Substitutions in a minibinder against a Halobacteriovorax DUF4430 protein

The starting design is a 73-residue minibinder with three helices, which sits against its target mainly through the second and third. The target is a DUF4430 domain-containing protein from Halobacteriovorax, possibly just one domain of it.

Target sequence: MKTLILLLPLFSTHTFAVTLEVVGPCSETAVIEVEYDISDLSQSVGFYSVEMFTAFDIPFLGTDGGMNSIINTPTGKKAIEKISETKMRAHGWCYQVDGFEPAAMTNNYFFPTKTSHLRWVFGYSTFDGDIFTGIGEWTGYCDPTYAVKPAQFCQ

Starting binder sequence: MDELREILEELEDIEERLRDSGDDSADTKFFRAAITSIIRILRRLLDSGEGYSSSMYALINAARTLIAYVEEE

Predicted complex (target, then binder):
Amino acid sequence: MKTLILLLPLFSTHTFAVTLEVVGPCSETAVIEVEYDISDLSQSVGFYSVEMFTAFDIPFLGTDGGMNSIINTPTGKKAIEKISETKMRAHGWCYQVDGFEPAAMTNNYFFPTKTSHLRWVFGYSTFDGDIFTGIGEWTGYCDPTYAVKPAQFCQ
Amino acid sequence: MDELREILEELEDIEERLRDSGDDSADTKFFRAAITSIIRILRRLLDSGEGYSSSMYALINAARTLIAYVEEE
Repeated sequence: MKTLILLLPLFSTHTFAVTLEVVGPCSETAVIEVEYDISDLSQSVGFYSVEMFTAFDIPFLGTDGGMNSIINTPTGKKAIEKISETKMRAHGWCYQVDGFEPAAMTNNYFFPTKTSHLRWVFGYSTFDGDIFTGIGEWTGYCDPTYAVKPAQFCQ
Repeated sequence: MDELREILEELEDIEERLRDSGDDSADTKFFRAAITSIIRILRRLLDSGEGYSSSMYALINAARTLIAYVEEE
């Protein structure tokens, strides 16, 4: 008896595509995960972010230098979480390439390969201040907002 | 680093306007302190030519949010 082996090729051999992952304020599960063929490594991560958001009809406010909003997230006052009279979190969008946060604005960073993983994540930095001296500290390196799930972003 | 200079100039303009407004509320004082702290860090990074990676890149996100706060109001 000869068994017919069905070969289901998983497309493990993608034509060279960047993976875009968008992670919102309320879950570590990406709300968007898509692939996009980039033909040119000489254009910035910011350039391709705008191109990908446009191509996939992803709502955004921003430029190739960075994003104020993706997927209609709050900006400005509504993106500030007041923790106490001397402490706040400023929430916004930051990016990672291949699990690493680059030391550059998005218009000055370039994909290392055509199969790079781009992750936009809603994250925050924390300010602890002394309002009498005008001295304080910012801490946090885009800490993920989904880890704290603040009520003002997450019902 | 032209984008960082633009952010710094915008933050400096905002801080000057808040300082000159005469608003002594606790919320305004706290907001000014947050802006002043970012300005100091970004000036050091621009003047030195060497980034304090922990300080600079943690603050790009915060700076955009604070600028958008003012531009939306």

From helix 2, binder F30, A33 and A34 gather around target F127, while D27 forms a salt bridge with target K82. Target W138, on a strand, meets binder A34 and I38 from helix 2 and L59, A62 and L66 from helix 3. Binder N61, R64 and T65 hydrogen-bond to the target's backbone, and E3 on helix 1 reaches target M105 and N107.

All structures and outcomes here are computed predictions, untested by experiment. Each step makes one substitution in the current lead, initially the starting design, and is compared with it.

1. Suppose someone substitutes Y to R at position 57. Would that be an upgrade for binding? Prediction: No, more of a wash. On helix 3, the tyrosine only grazes target P102 and A104. Arginine's long side chain lies against target Y95 and A104, and binder Y52 picks up target M105, but the added contact brings no clear benefit. The starting design remains the current lead.

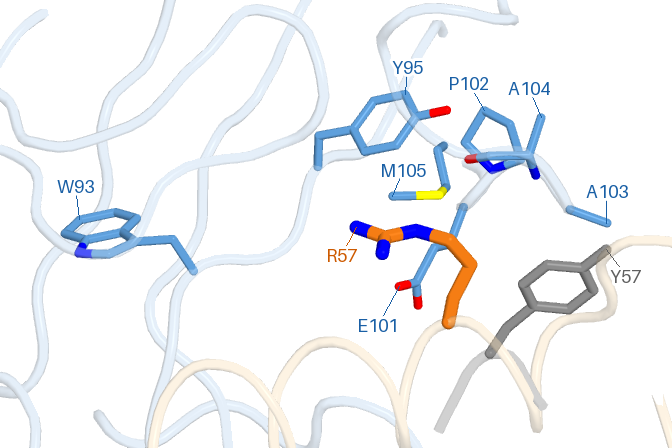
Y to R at position 57 near target Y95, A104 and M105, with the old side chain gray, the new one orange and target residues blue. Dashes in these pictures mark polar contacts in a single prediction; the description keeps to bonds found in a majority of the models.

2. Is binding to the target lower or higher after S to G at position 37? Prediction: Neither; essentially the same. This helix 2 serine only brushes target F127 and G136 through W138, and glycine keeps just a faint touch on W138. The hydroxyl seems to contribute little, and the substitution is set aside.

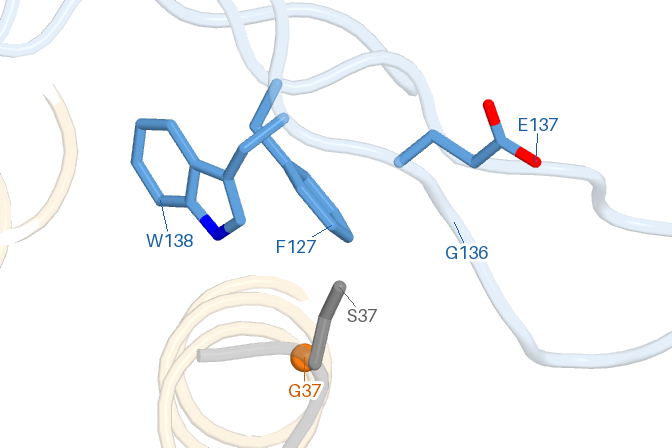
S to G at position 37, with target F127, G136, E137 and W138.

3. Does E to I at position 72 weaken or strengthen the association with the target? Prediction: It does neither. At the end of helix 3, the glutamate skims target T75 and G76, while isoleucine makes no lasting contact. A hydrophobic side chain apparently finds nothing to bury itself against, so E72 stays.

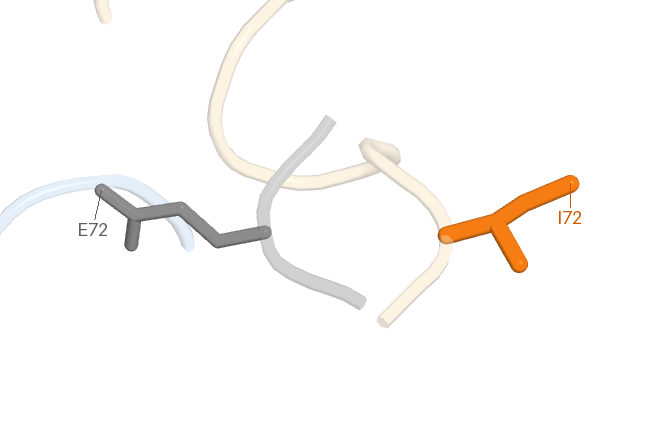
E to I at position 72, with the old binder laid onto the new pose and no target residue near enough to draw.

4. Is the variant with I to P at position 38 expected to keep, gain or lose binding? Prediction: Likely to lose binding. Both residues rest on target W138, so the contacts do not explain the drop. Proline lacks the backbone NH that a helix needs, and it probably strains helix 2 beside the interface. The substitution is dropped.

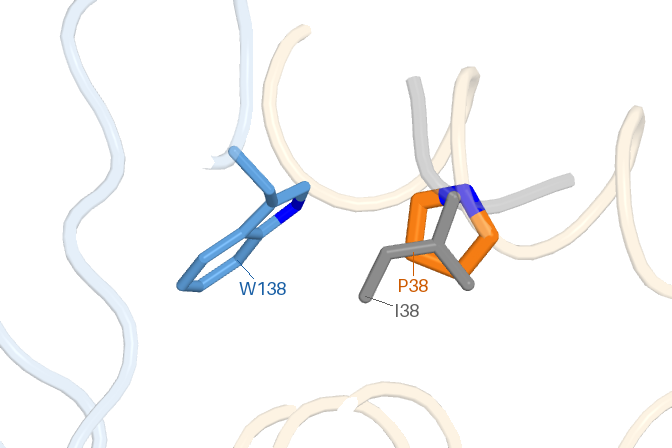
I to P at position 38, with target W138.

5. Does E to Y at position 73 do anything to binding at all? Prediction: Not really, it's neutral. This is the binder's last residue, just beyond helix 3, and neither side chain holds on to the target. Elsewhere, binder Y52 gains target A104 and M105, while binder D27 comes near the like-charged target E85. The current lead stands.

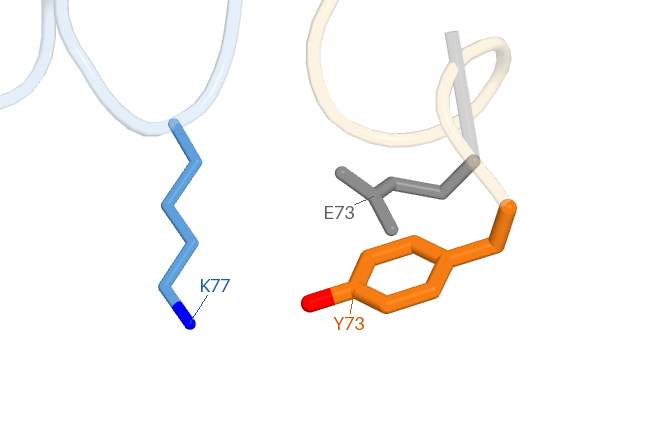
E to Y at position 73, with target K77.

6. Would S to D at position 54 strengthen how the binder grips the target? Prediction: No, binding stays roughly where it is. The serine, early in helix 3, has no stable partner on the target. Aspartate only skirts the target loop from F100 to A103, perhaps too loosely for its charge to matter, even near E101. S54 is kept.

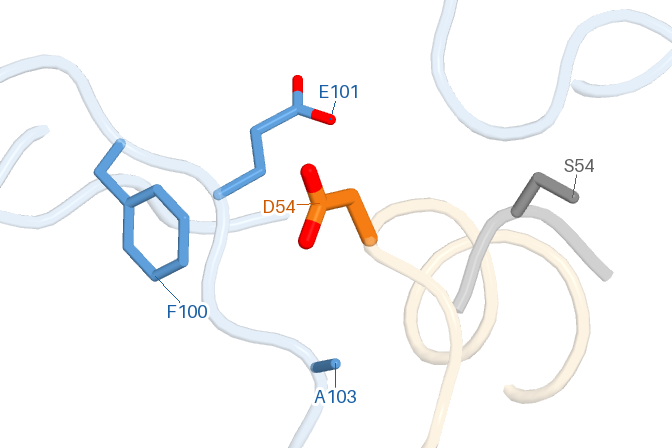
S to D at position 54, with target F100, E101 and A103 and the old binder laid onto the new pose.

7. Suppose the substitution is A to M at position 33. Would that be an upgrade for binding? Prediction: Yes, an upgrade. On helix 2, alanine touches target F127 and G134. Methionine keeps both and extends to G129, D130, I131 and I135, while binder K29 also settles against target I131. The long, flexible, nonpolar side chain probably covers surface that alanine leaves open. This variant becomes the current lead.

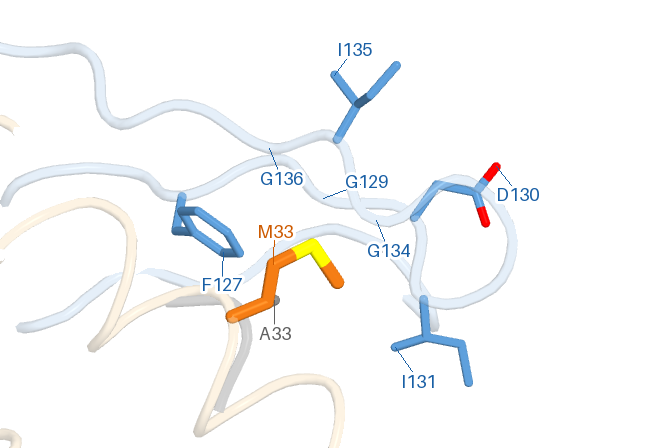
A to M at position 33, with target F127, G129, D130, I131, G134 and I135.

8. Is binding lower or higher after T to I at position 65? Prediction: Lower. From helix 3, threonine nestles against target G76, A79, I80 and A90 and hydrogen-bonds to the backbone of H91. Isoleucine touches I80, A90 and H91, but gives up G76, A79 and the bond. Losing the hydroxyl likely leaves a target backbone group unpaired, and the extra bulk may fit poorly. T65 stays.

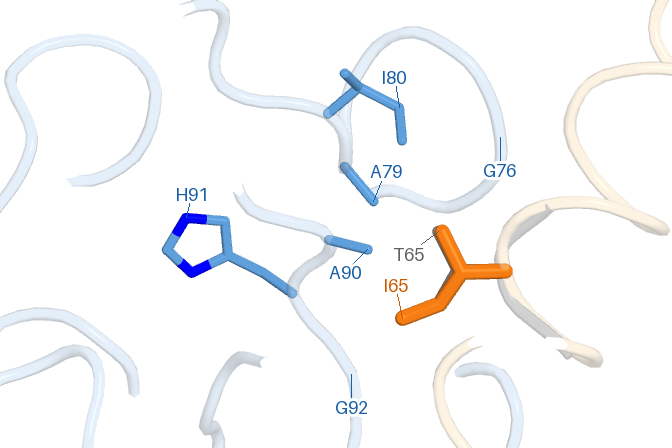
T to I at position 65, with target G76, A79, I80, A90 and H91.

9. Does I to A at position 38 weaken or strengthen the association? Prediction: It does neither. Alanine hardly reaches target W138, where isoleucine rests, though binder S37 gains target F127 and binder S54 gains target E101. The large side chain seems dispensable, which supports the idea that proline's cost in step 4 comes from the backbone. The current lead keeps I38.

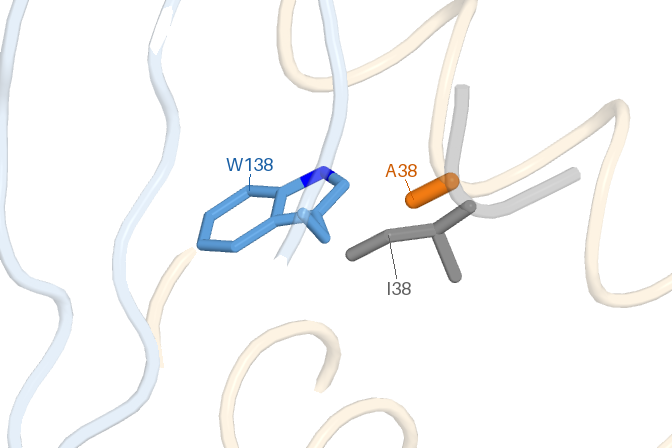
I to A at position 38, with target W138.

10. Should we expect A to D at position 68 to keep, gain or lose binding? Prediction: Likely to keep it. This helix 3 alanine just brushes target G76, whereas aspartate hydrogen-bonds to target N68. The new bond may only repay the cost of drawing a charged group away from water. The substitution is not carried forward.

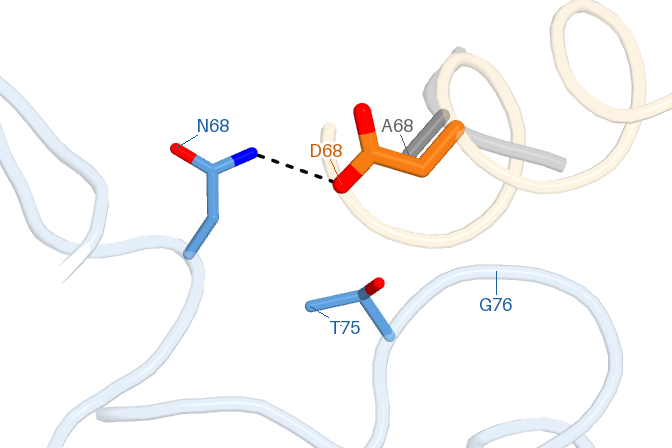
A to D at position 68, with target N68, T75 and G76.

11. Does N to M at position 61 do anything to binding? Prediction: Yes, it strengthens it. In the current lead, this helix 3 asparagine hydrogen-bonds to the backbone of target W93 and touches C94 and C142. Methionine gives up the bond and C142, keeps C94, and lies against H91, G92 and Y124. A longer side chain may suit this stretch of strands better. The variant, carrying M33 and M61, is now the current lead.

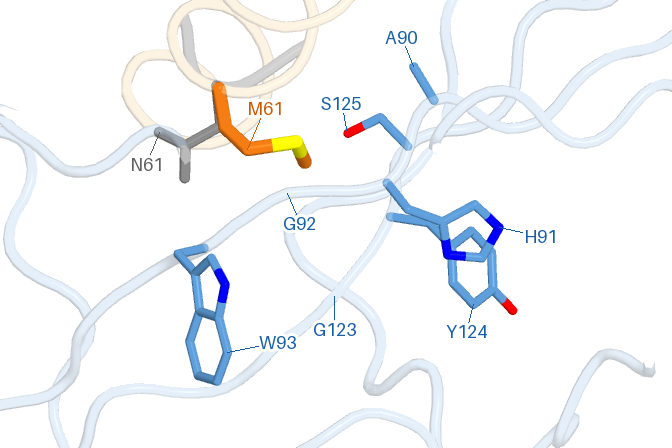
N to M at position 61, with target H91, G92, W93 and Y124.

12. Would L to V at position 66 strengthen the binder's grip? Prediction: No, it weakens the grip. Both side chains meet target W138 from helix 3, so the contacts give no clear reason. Valine is shorter and branches close to the backbone, so it may fill the space less well and suit the helix less. L66 is retained.

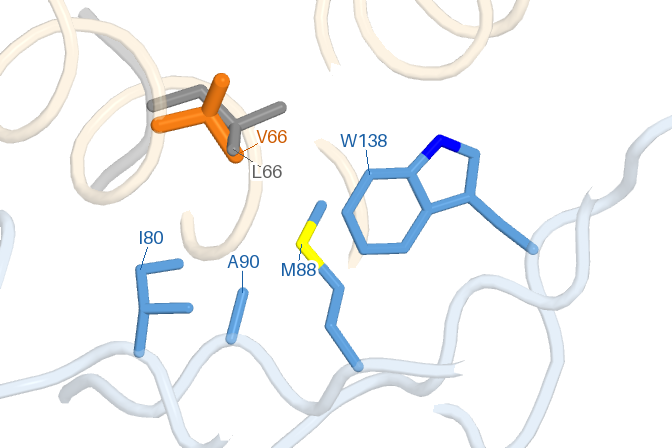
L to V at position 66, with target I80, M88, A90 and W138.

13. Suppose someone tries A to V at position 34. Would that be an upgrade for binding? Prediction: No, a downgrade. Valine still touches target F127 and W138, but the hydrogen bond from the binder's backbone to W138 disappears. Binder F30 loses target G129 and I131, and binder M33 loses G129, although other contacts form along helix 2. The added bulk probably nudges the helix out of its close fit. A34 stays.

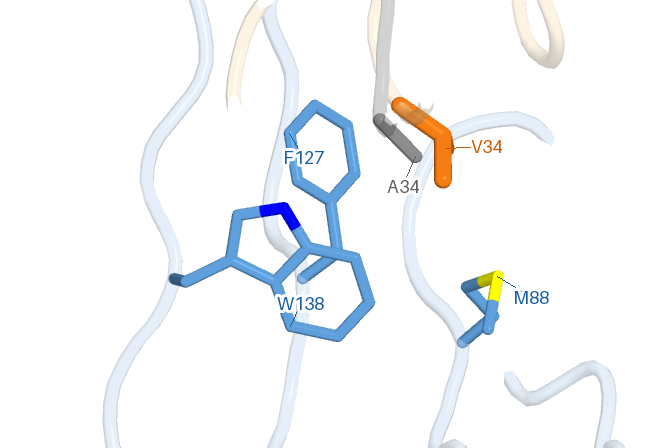
A to V at position 34, with target M88, F127 and W138.

14. Is binding lower or higher after L to Q at position 59? Prediction: Neither; essentially the same. Like leucine, glutamine leans on target W138 from helix 3, and it adds a hydrogen bond to target S125. This spot seems to accept a polar tip while the packing survives. The current lead is unchanged.

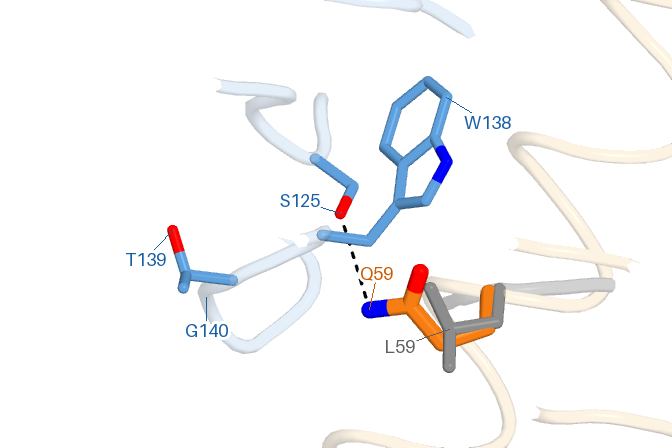
L to Q at position 59, with target S125 and W138.

15. Does E to L at position 3 weaken or strengthen the association? Prediction: It does neither. On helix 1, glutamate touches target M105 and hydrogen-bonds to N107. Leucine keeps M105 and trades the bond for contact with target G65, seemingly an even exchange. E3 remains.

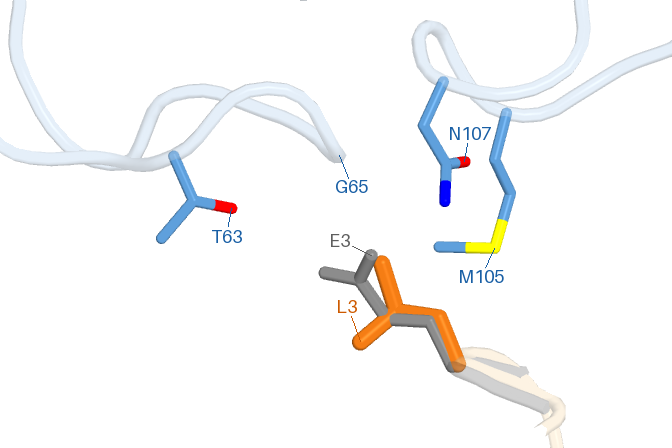
E to L at position 3, with target T63, G65, M105 and N107.

16. Is M to Q at position 61 likely to keep, gain or lose binding? Prediction: Likely to keep it. Glutamine holds target C94 but not methionine's contacts with H91, G92 and Y124. Elsewhere, binder Y57 shifts from target C94 to A104, and binder L59 gains target Y141. Nonpolar packing alone therefore seems not to explain step 11; length, which methionine and glutamine share, may matter more. M61 is kept.

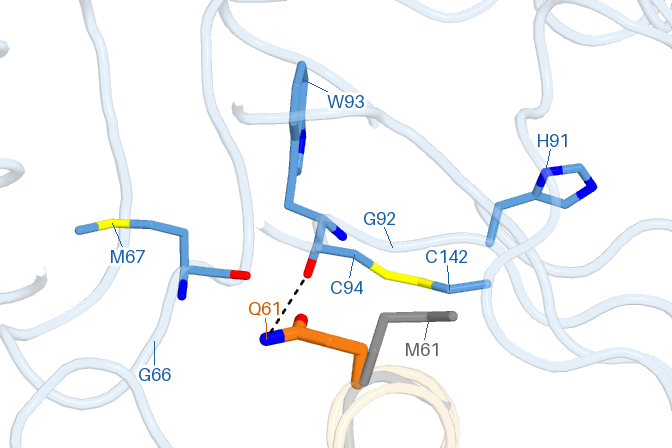
M to Q at position 61, with target H91, G92, W93 and C94.

17. Does E to Q at position 72 do anything to binding? Prediction: Not really, it's neutral. In the current lead, glutamate touches target G76 and hydrogen-bonds to the backbone of K77. Glutamine keeps that bond and adds bonds to the backbone and side chain of target T75. Bonds at this helix end may be too exposed to add much, and the substitution is not adopted.

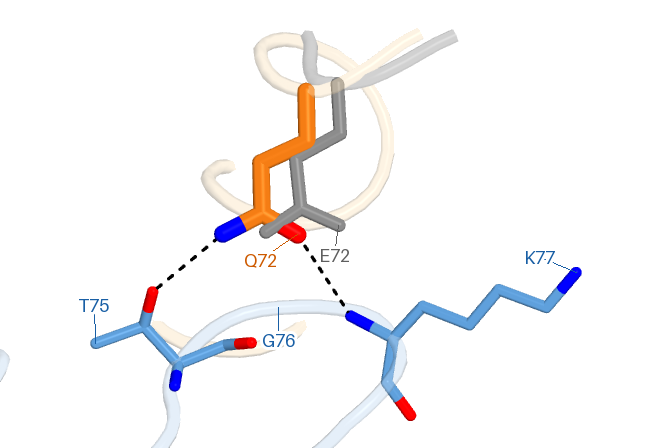
E to Q at position 72, with target T75, G76 and K77.

The best design overall comes from step 11 and combines A to M at position 33 with N to M at position 61. It is predicted to bind far better than the starting design, with a confidently modelled interface.

Final binder sequence: MDELREILEELEDIEERLRDSGDDSADTKFFRMAITSIIRILRRLLDSGEGYSSSMYALIMAARTLIAYVEEE

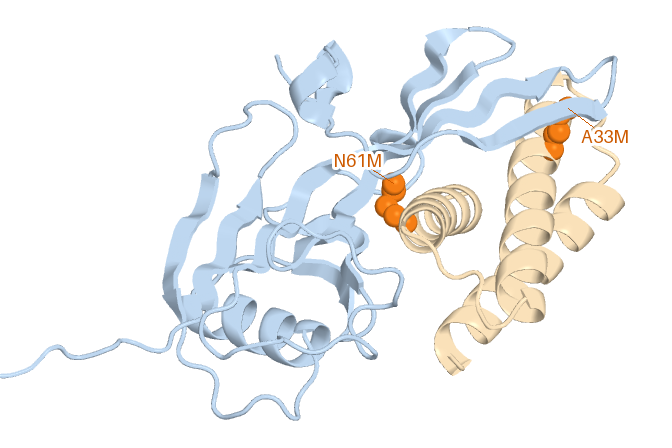
The whole final complex, with the target pale blue, the binder pale orange and the side chains that differ from the start as orange spheres.

What does this target want from a binder? The predictions favor helices 2 and 3 fitted closely around target F127 and W138. On the binder, they favor methionine at 33 to reach the target patch around I131, and a long side chain at 61 near target C94, with glutamine doing about as well as methionine. They also favor a small alanine at 34, threonine at 65 to bond with the backbone of target H91, and leucine at 66 against target W138. Binder D27, F30, A62, R64 and Y69 also contact the target in both the starting and final models, but their importance is untested.

The predictions argue against proline at binder position 38, valine at 34 or 66, and isoleucine at 65. Positions 3, 37, 54, 57, 59, 68, 72 and 73 tolerate the substitutions tried, as 38 tolerates alanine, and the extra hydrogen bonds at 59, 68 and 72 bring no clear gain in predicted binding.